Redesigning a minibinder against a VapC family toxin, one mutant at a time

The target is a VapC family toxin from a type II toxin-antitoxin system in Ignavibacteria; the sequence shown may be one domain of it.

Target: MNELVIDTNIFIYALDKNSMFNKISSDLLTGNDNALFTTTKNISEIFAITSKLNVSRTLINRFYAEVKLNIGILFPSNQSLEIFERLIKKYKPIGNRVYDFEIVSIMLSYDIKQIATFNKKDFVEIEEIKLLAL

Starting binder: MSFQEKLKELLNSDLSAIEKIRRYIEIAEEFGKEDEAKIYKVYLEKFEANGGKLDVTQELIEKIAKETGLDPNKVAKALYIFQRFYNIAKRKSQ

Here is the predicted structure of the unmutated complex.
Amino acid sequence: MNELVIDTNIFIYALDKNSMFNKISSDLLTGNDNALFTTTKNISEIFAITSKLNVSRTLINRFYAEVKLNIGILFPSNQSLEIFERLIKKYKPIGNRVYDFEIVSIMLSYDIKQIATFNKKDFVEIEEIKLLAL
Amino acid sequence: MSFQEKLKELLNSDLSAIEKIRRYIEIAEEFGKEDEAKIYKVYLEKFEANGGKLDVTQELIEKIAKETGLDPNKVAKALYIFQRFYNIAKRKSQ
Repeated sequence: MNELVIDTNIFIYALDKNSMFNKISSDLLTGNDNALFTTTKNISEIFAITSKLNVSRTLINRFYAEVKLNIGILFPSNQSLEIFERLIKKYKPIGNRVYDFEIVSIMLSYDIKQIATFNKKDFVEIEEIKLLAL
Repeated sequence: MSFQEKLKELLNSDLSAIEKIRRYIEIAEEFGKEDEAKIYKVYLEKFEANGGKLDVTQELIEKIAKETGLDPNKVAKALYIFQRFYNIAKRKSQ
């Protein structure tokens, strides 16, 4: 199985039955072709966004239980901080883009180099990773 | 036949889910994935000793990393992949 980090927006679209991206996102999360991972930063973002959107707490708790069963959750470490420091020095991101580099640093600390995201603009310039074609 | 093709063939076989994860370890060894196979053997031993149920926690990851002498992040990734394969294998046996 190909190792793939799932960015926050994939999860959000999978919860949104009205999104034009719902089917693509749901198929990616339920498919058997990839070993799926996400980071602790992505988990906090899921809860932050869904709370702002007034998603049912029951629904998000059930969804998160499914995430924990089926998706490897990647944690920050001293190694990921060292990678983060190098990435910040190289790319010099501004504002909220810094959080994208937190995600990248964590995934690279596990030697995972592929990410699925609809936010292609913010990741495409990062030479250390590859985007999954969506 | 590639590693991924062998795993797909294994998932589609008539073997039980537990037989599939034992065969997974053999295939990993066949393809020179020695560190992963070492991790899987230690995990499977604990999994079977615990009645066929063993959550992949940070505590377990650190314990297996210490026992194998391998990097904890490598152990974590390997265990998540192995657990996902087993969960898929269980669904296919229903």

Every structure here is a computed model, and every outcome is a predicted change in binding, not something measured at the bench.

1. The first mutant carries two substitutions in the binder's last helix, K to S at position 77 and Y to L at position 80. In the starting design, K77 forms a salt bridge with target E3, H-bonds to the backbone of Y110 and D111, and lies against F37 and I112. Y80 rests on F37 and G72 and H-bonds to the backbone of I73. The double mutant shows far poorer predicted binding, so the starting design stays the one to beat. The model no longer places the binder with confidence, so there are no new contacts to read. A likely factor is that serine has no charge to offer E3 and leucine has no aromatic ring, but the pair can't be split.

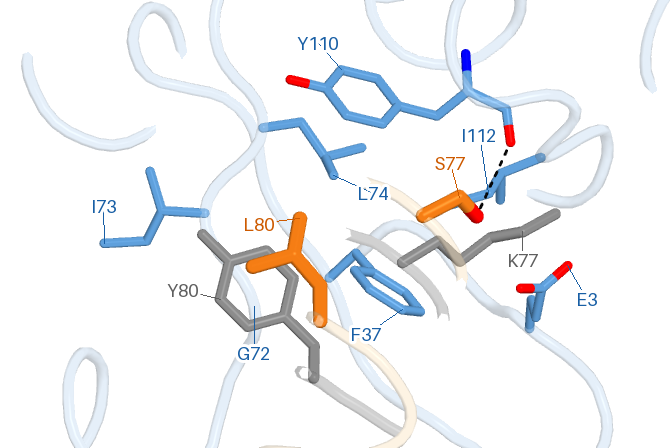
Close-up of K77S and Y80L, with the old side chains in gray, the new ones in orange and target residues E3, F37, G72, I73, L74, Y110 and I112 in blue. Dashes in these pictures mark polar contacts in a single prediction; the text follows the consensus of the predictions, so the two can differ.

2. The next mutant combines K to I at position 77, Y to V at position 80 and R to S at position 84. The first two residues have the roles just described. R84, further along the same helix, lies over target M1 and L36 and H-bonds to the backbone of G31, N34 and N70. Grafting all three onto the best design so far loosens its predicted grip on the target severely, and none is kept. Again there is no trustworthy placement. Isoleucine is greasy but uncharged, so it can't replace the lysine's salt bridge, and serine is too short to do an arginine's work. Which loss matters most is not resolved.

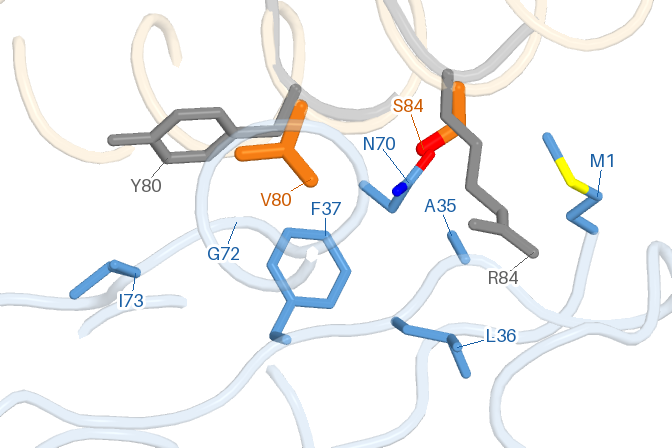
Close-up of R84S and Y80V, laid onto the earlier design's pose, with target residues M1, A35, L36, F37, N70, G72 and I73.

3. Here Y80 becomes E, and its neighbor I81 becomes V. I81 sits against target E3 and F37. Together, Y to E at position 80 and I to V at position 81 likely disfavor complex formation, by a plain margin, so the best design so far is unchanged. E80 still lies on F37 and G72 but loses the H-bond to I73. V81 keeps its two neighbors and adds A35, and binder Q4 picks up N2. Since V81 keeps its contacts, the likelier problem is a charged side chain placed against the F37 ring, though the pair was only tested together.

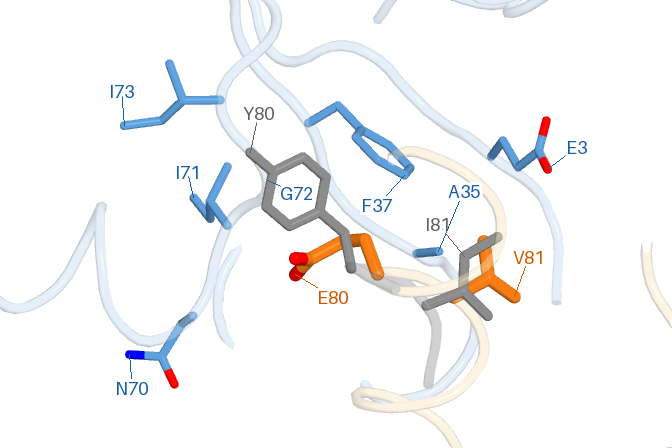
Close-up of I81V and Y80E, with target residues E3, A35, F37, N70, I71, G72 and I73.

4. This mutant has one substitution, K to L at position 92, near the binder's C-terminus. K92 only grazes target N32. The mutant should bind the target more tightly than the best design so far, according to the prediction, and L92 is carried forward. The new leucine has no lasting contact with the target, so the contacts don't explain the gain. It is safer to take it as a computed result than to build a story on it.

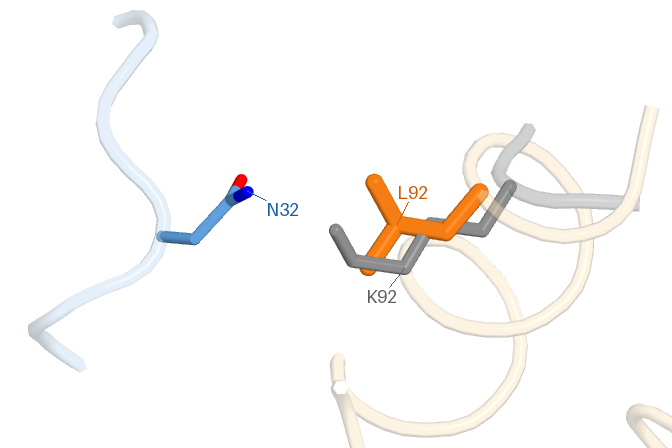
Close-up of K92L, with target residue N32.

5. Next comes A to K at position 37, in the third helix. A37 touches nothing on the target. Adding this lysine to the binder should make predicted binding no different, and it is not kept. K37 doesn't reach the target either. A surface position this far from the interface probably has little direct say in binding, even when a small side chain is swapped for a long charged one.

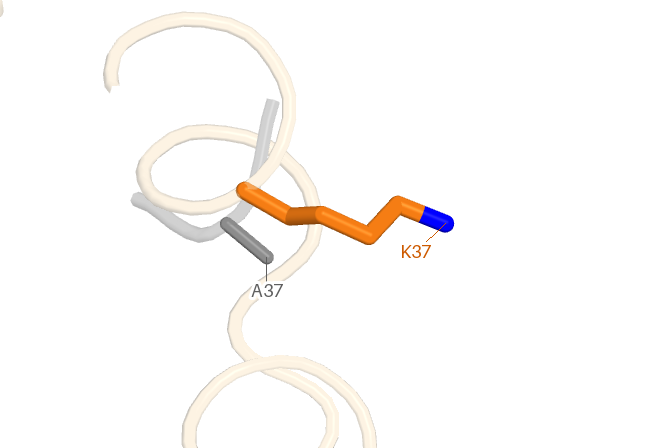
Close-up of A37K, where no target residue is close enough to be drawn.

6. Two substitutions come together: K to Y at position 8 in the first helix, and R to S at position 84. K8 is loosely near target D33. R84 has the backbone H-bonds listed earlier and now lies over A35 as well as M1 and L36. The double mutant shows poorer predicted binding, and the best design so far stands. Y8 finds no stable partner, S84 is left with faint contact to M1 and A35, and Y80 loses its H-bond to I73. The short serine gives up all of the arginine's H-bonds, which probably accounts for much of the loss, although K8Y may contribute.

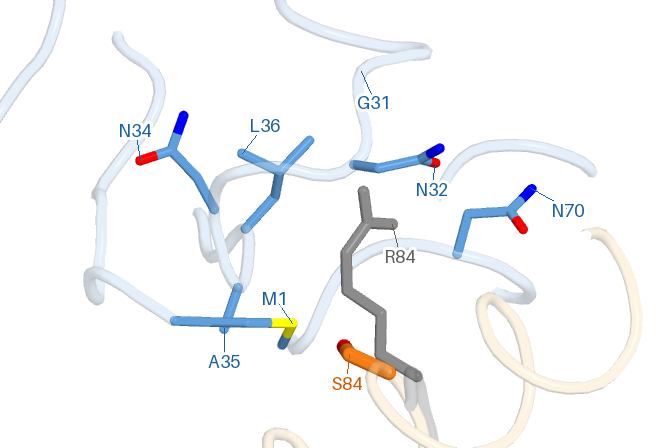
Close-up of R84S, with target residues M1, G31, N32, N34, A35, L36 and N70.

7. Now Y80 becomes F and F85 becomes Y, so a hydroxyl is removed at one position and added at the other. F85 lies against target M1. Grafting Y80F and F85Y onto the best design so far leaves its predicted grip on the target about the same, and neither is kept. F80 still covers F37 and G72 without the H-bond to I73, Y85 stays on M1, and K8 gains a salt bridge with D33. The aromatic ring at position 80 seems to matter more than its hydroxyl, unless one of the other changes is hiding a small cost.

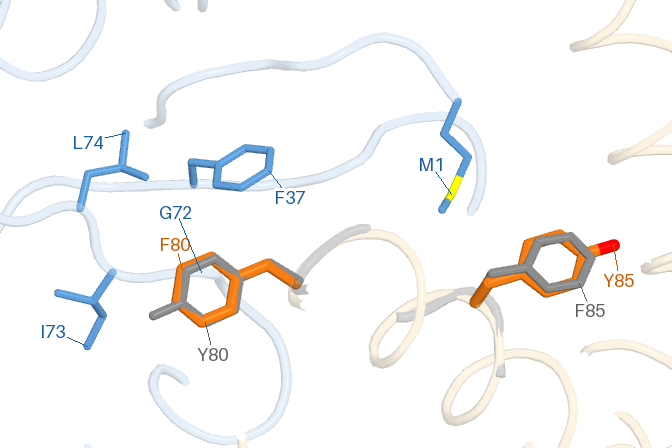
Close-up of Y80F and F85Y, with target residues M1, F37, G72, I73 and L74.

8. This mutant has Y to N at position 80, R to M at position 84 and R to L at position 91. R91, near the end of the last helix, H-bonds to target N32. The three together likely disfavor complex formation, and strongly, so all are dropped. N80 remains on F37 and G72 but loses its H-bond. M84 moves onto A35, F37 and I71, and L91 has no settled contact. Methionine is long enough to pack but can't make the arginine's H-bonds, so lost polar contacts are a reasonable suspect. The shares of the three can't be separated.

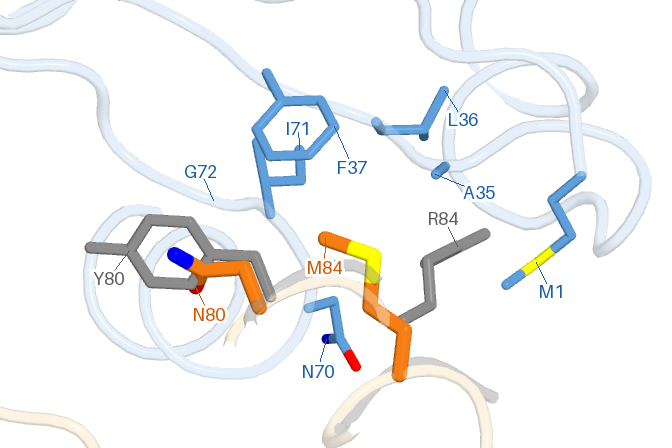
Close-up of R84M and Y80N, with target residues M1, A35, L36, F37, N70, I71 and G72.

9. A single, conservative substitution follows: L to V at position 79. L79 is in the last helix but has no steady contact with the target. The mutant should bind the target about as well as the best design so far, by prediction, and L79 stays. V79 makes no contact either. The model does lose the H-bond from Y80 to I73, which fits the idea that this bond adds little by itself.

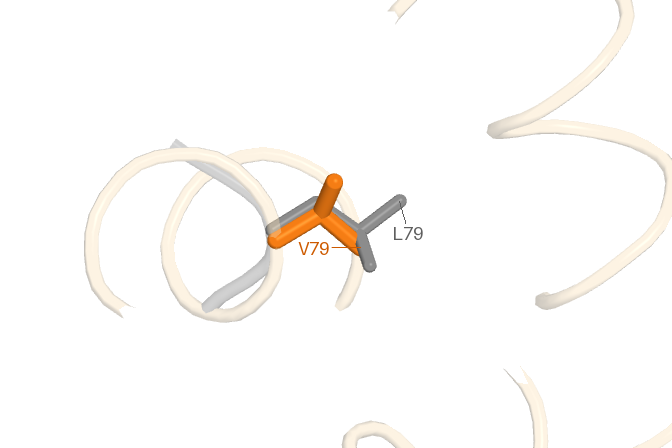
Close-up of L79V, where no target residue is close enough to be drawn.

10. Three substitutions arrive at once: K to E at position 41 and F to L at position 47, both in the third helix, and Q to R at position 83 in the last. None of the old residues holds the target. Adding all three to the binder should make binding tighter, by prediction, and all three are carried forward. E41 and L47 still touch nothing, whereas R83 lies on L69 and H-bonds to the backbone of K68, L69 and I71. R84 also gains an H-bond to the backbone of L29. The new arginine's reach and polarity are the most visible reason for the gain, but the other two haven't been ruled out.

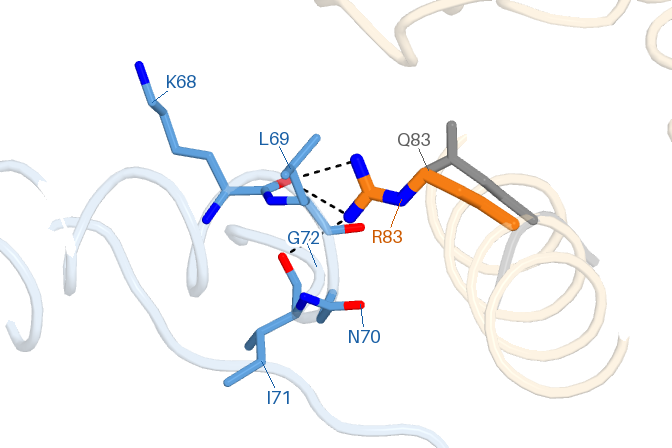
Close-up of Q83R, with target residues K68, L69, N70, I71 and G72.

11. The next pair is R to N at position 84 and N to Q at position 87. R84 now H-bonds to the backbone of L29, G31, N34 and N70, and N87 H-bonds to the backbone of L69. The double mutant shows far poorer predicted binding, and the best design so far is kept. N84 has only light contact with M1, N34, A35 and N70, and Q87 only brushes L69 and N70. Asparagine is polar but much shorter than arginine, so polarity without reach appears not to be enough at position 84. How much N87Q adds to the damage is unknown.

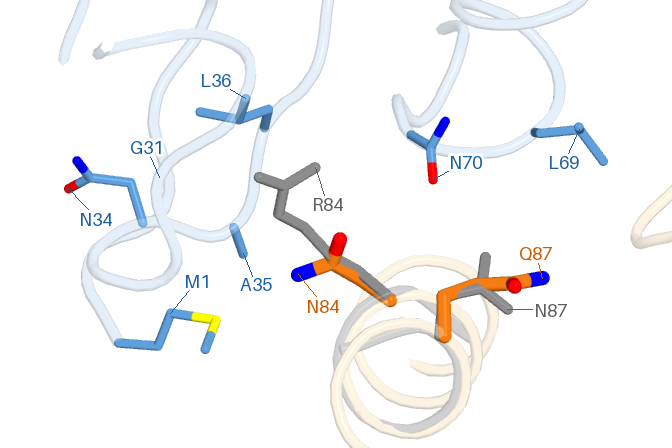
Close-up of R84N and N87Q, with target residues M1, G31, N34, A35, L36, L69 and N70.

12. This mutant puts Q back at position 83 and changes I to A at position 88. R83 has the L69 contact and three backbone H-bonds described above, while I88 sits against target N32. Grafting R83Q and I88A onto the best design so far loosens its predicted grip dramatically, so R83 and I88 remain. Neither Q83 nor A88 keeps a steady contact, and R84 loses its hold on M1, A35 and the backbone of L29. Both new side chains are smaller than the ones they replace, which probably leaves this end of the helix poorly anchored. The blame can't be divided between them.

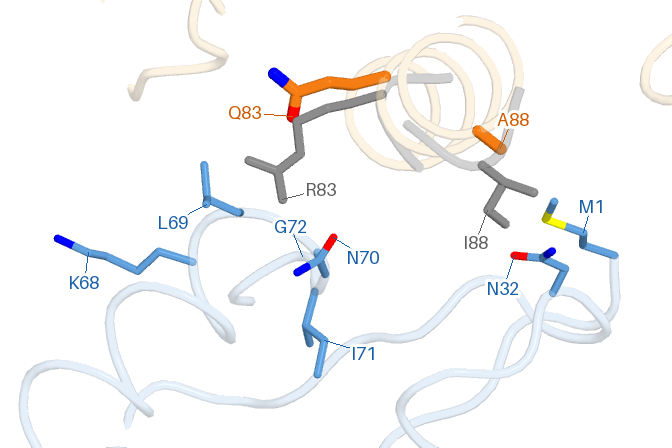
Close-up of R83Q and I88A, with target residues M1, N32, K68, L69, N70, I71 and G72.

13. Q to N at position 4 is paired with K to Y at position 77. Q4, in the first helix, lies on target M1 and H-bonds to its backbone; K77 still has its salt bridge to E3 and its H-bonds to Y110 and D111. The two substitutions likely disfavor complex formation, by a large margin, and neither is kept. No reliable pose comes out of the model. Tyrosine is large and can H-bond, but it carries no positive charge for E3, which may be the main fault. Q4N is untested alone.

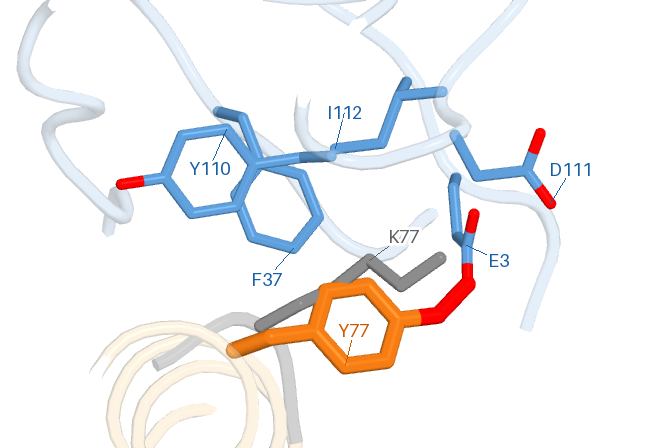
Close-up of K77Y, with target residues E3, F37, Y110, D111 and I112.

14. Now L becomes R at position 7 in the first helix, and F becomes L at position 82 in the last. L7 is only marginally in touch with target M1, and F82 has no steady contact. The mutant should bind the target more tightly than the best design so far, again by prediction, and both substitutions are carried forward. R7 lies on M1 and H-bonds to the backbone of N32. Q4 adds an H-bond to the backbone of D33, and N87 adds one to N70. I81 shifts from E3 to M1, and R84 gives up M1 and A35. The longer, polar arginine plausibly helps, but F82L could share the credit.

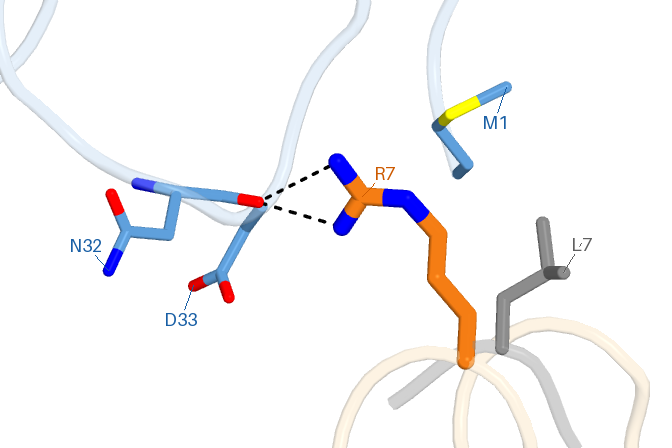
Close-up of L7R, with target residues M1, N32 and D33.

15. I to R at position 81 is tested alone. I81 now packs among target M1, A35 and F37. Adding this arginine to the binder should make binding much weaker, by prediction, so I81 stays. R81 keeps M1 and gains a salt bridge with E3, yet K77 loses its H-bond to D111, R84 loses N34 and N87 loses N70. The new salt bridge evidently doesn't pay for the rest, probably because a bulky charged side chain suits this greasy spot badly.

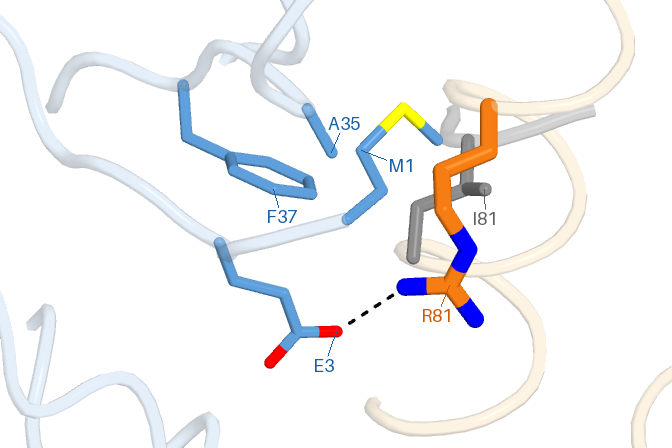
Close-up of I81R, with target residues M1, E3, A35 and F37.

16. Three substitutions are combined: Q to K at position 58, K to A at position 77 and R to K at position 91. Q58, in the fourth helix, is barely within reach of target F75; K77 and R91 have the contacts already given. The triple mutant shows far poorer predicted binding, and none is kept. A77 retains only F37, while K58 and K91 hold nothing steady. Q4 also loses its H-bond to M1, though I81 regains E3 and binder F3 reaches M1. Alanine removes both the charge and the length of K77, a likely major cost, with R91K a possible second.

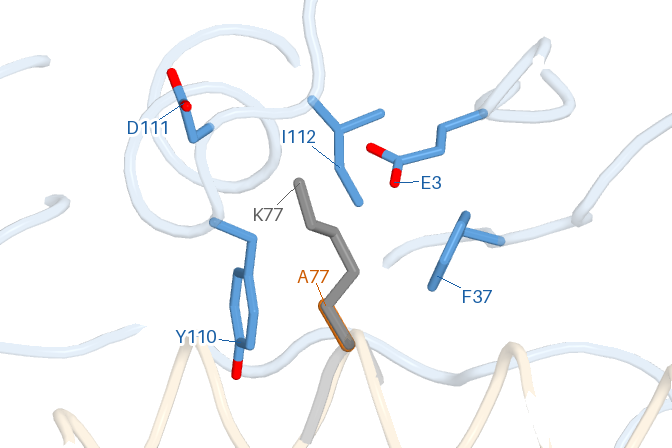
Close-up of K77A, with target residues E3, F37, Y110, D111 and I112.

17. This mutant has Q to Y at position 4, K to E at position 77 and I to Y at position 88. Q4 now H-bonds to the backbone of both M1 and D33, K77 pairs with E3, and I88 sits on N32. Grafting the three onto the best design so far loosens its predicted grip very heavily, and all are rejected. The model can't place the binder confidently. Putting a negative charge at position 77, facing the negative E3, should be repulsive, though the two tyrosines may also do harm.

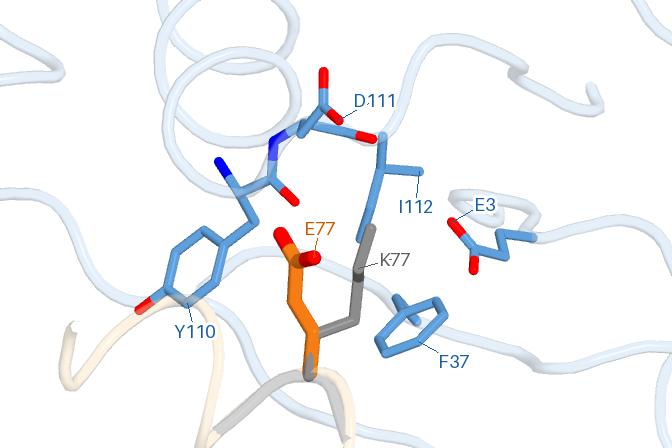
Close-up of K77E, laid onto the earlier design's pose, with target residues E3, F37, Y110, D111 and I112.

The overall best is therefore the mutant from paragraph 14, which carries L7R, K41E, F47L, F82L, Q83R and K92L. It is predicted to bind far better than the starting design, with a confidently modelled interface.

Final binder: MSFQEKRKELLNSDLSAIEKIRRYIEIAEEFGKEDEAKIYEVYLEKLEANGGKLDVTQELIEKIAKETGLDPNKVAKALYILRRFYNIAKRLSQ

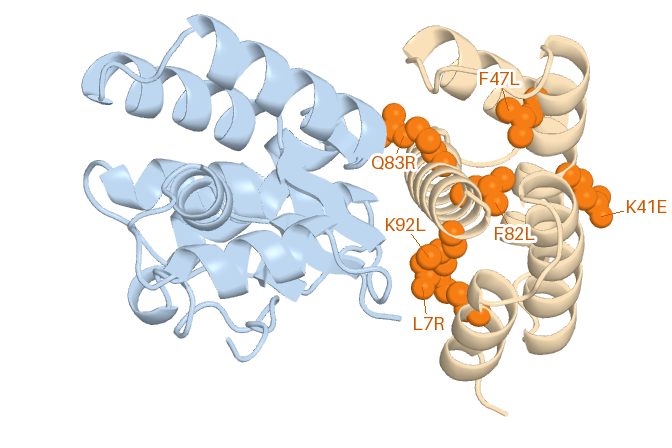
The whole final complex, with the target in pale blue, the binder in pale orange and the side chains that differ from the start as orange spheres.

What does this target want from a binder? The predictions favor one long helix carrying most of the interface, with the first helix helping around M1, N32 and D33. Position 77 wants a lysine: S, I, Y, A and E all come with large predicted losses, always in company, but the salt bridge to E3 makes a consistent case. Position 80 wants an aromatic ring over F37; F appears to serve as well as Y, while L, V, N and E all appear in losing mutants. Position 81 wants a greasy side chain, and the lone arginine test there is clear.

Position 84 wants arginine's length and its H-bonds to the target backbone, since S, M and N all sit in weaker mutants. Arginines at 7 and 83 look useful for the same kind of backbone contact, though each arrived with other substitutions. Keeping Q4, N87, I88 and R91 is the cautious choice, because changes there were never tested alone. Avoid a negative charge facing E3, charge in the greasy patch around F37, and short side chains where an arginine spans the gap. K92L is worth keeping as a computed gain, but its contacts offer no rule to copy elsewhere.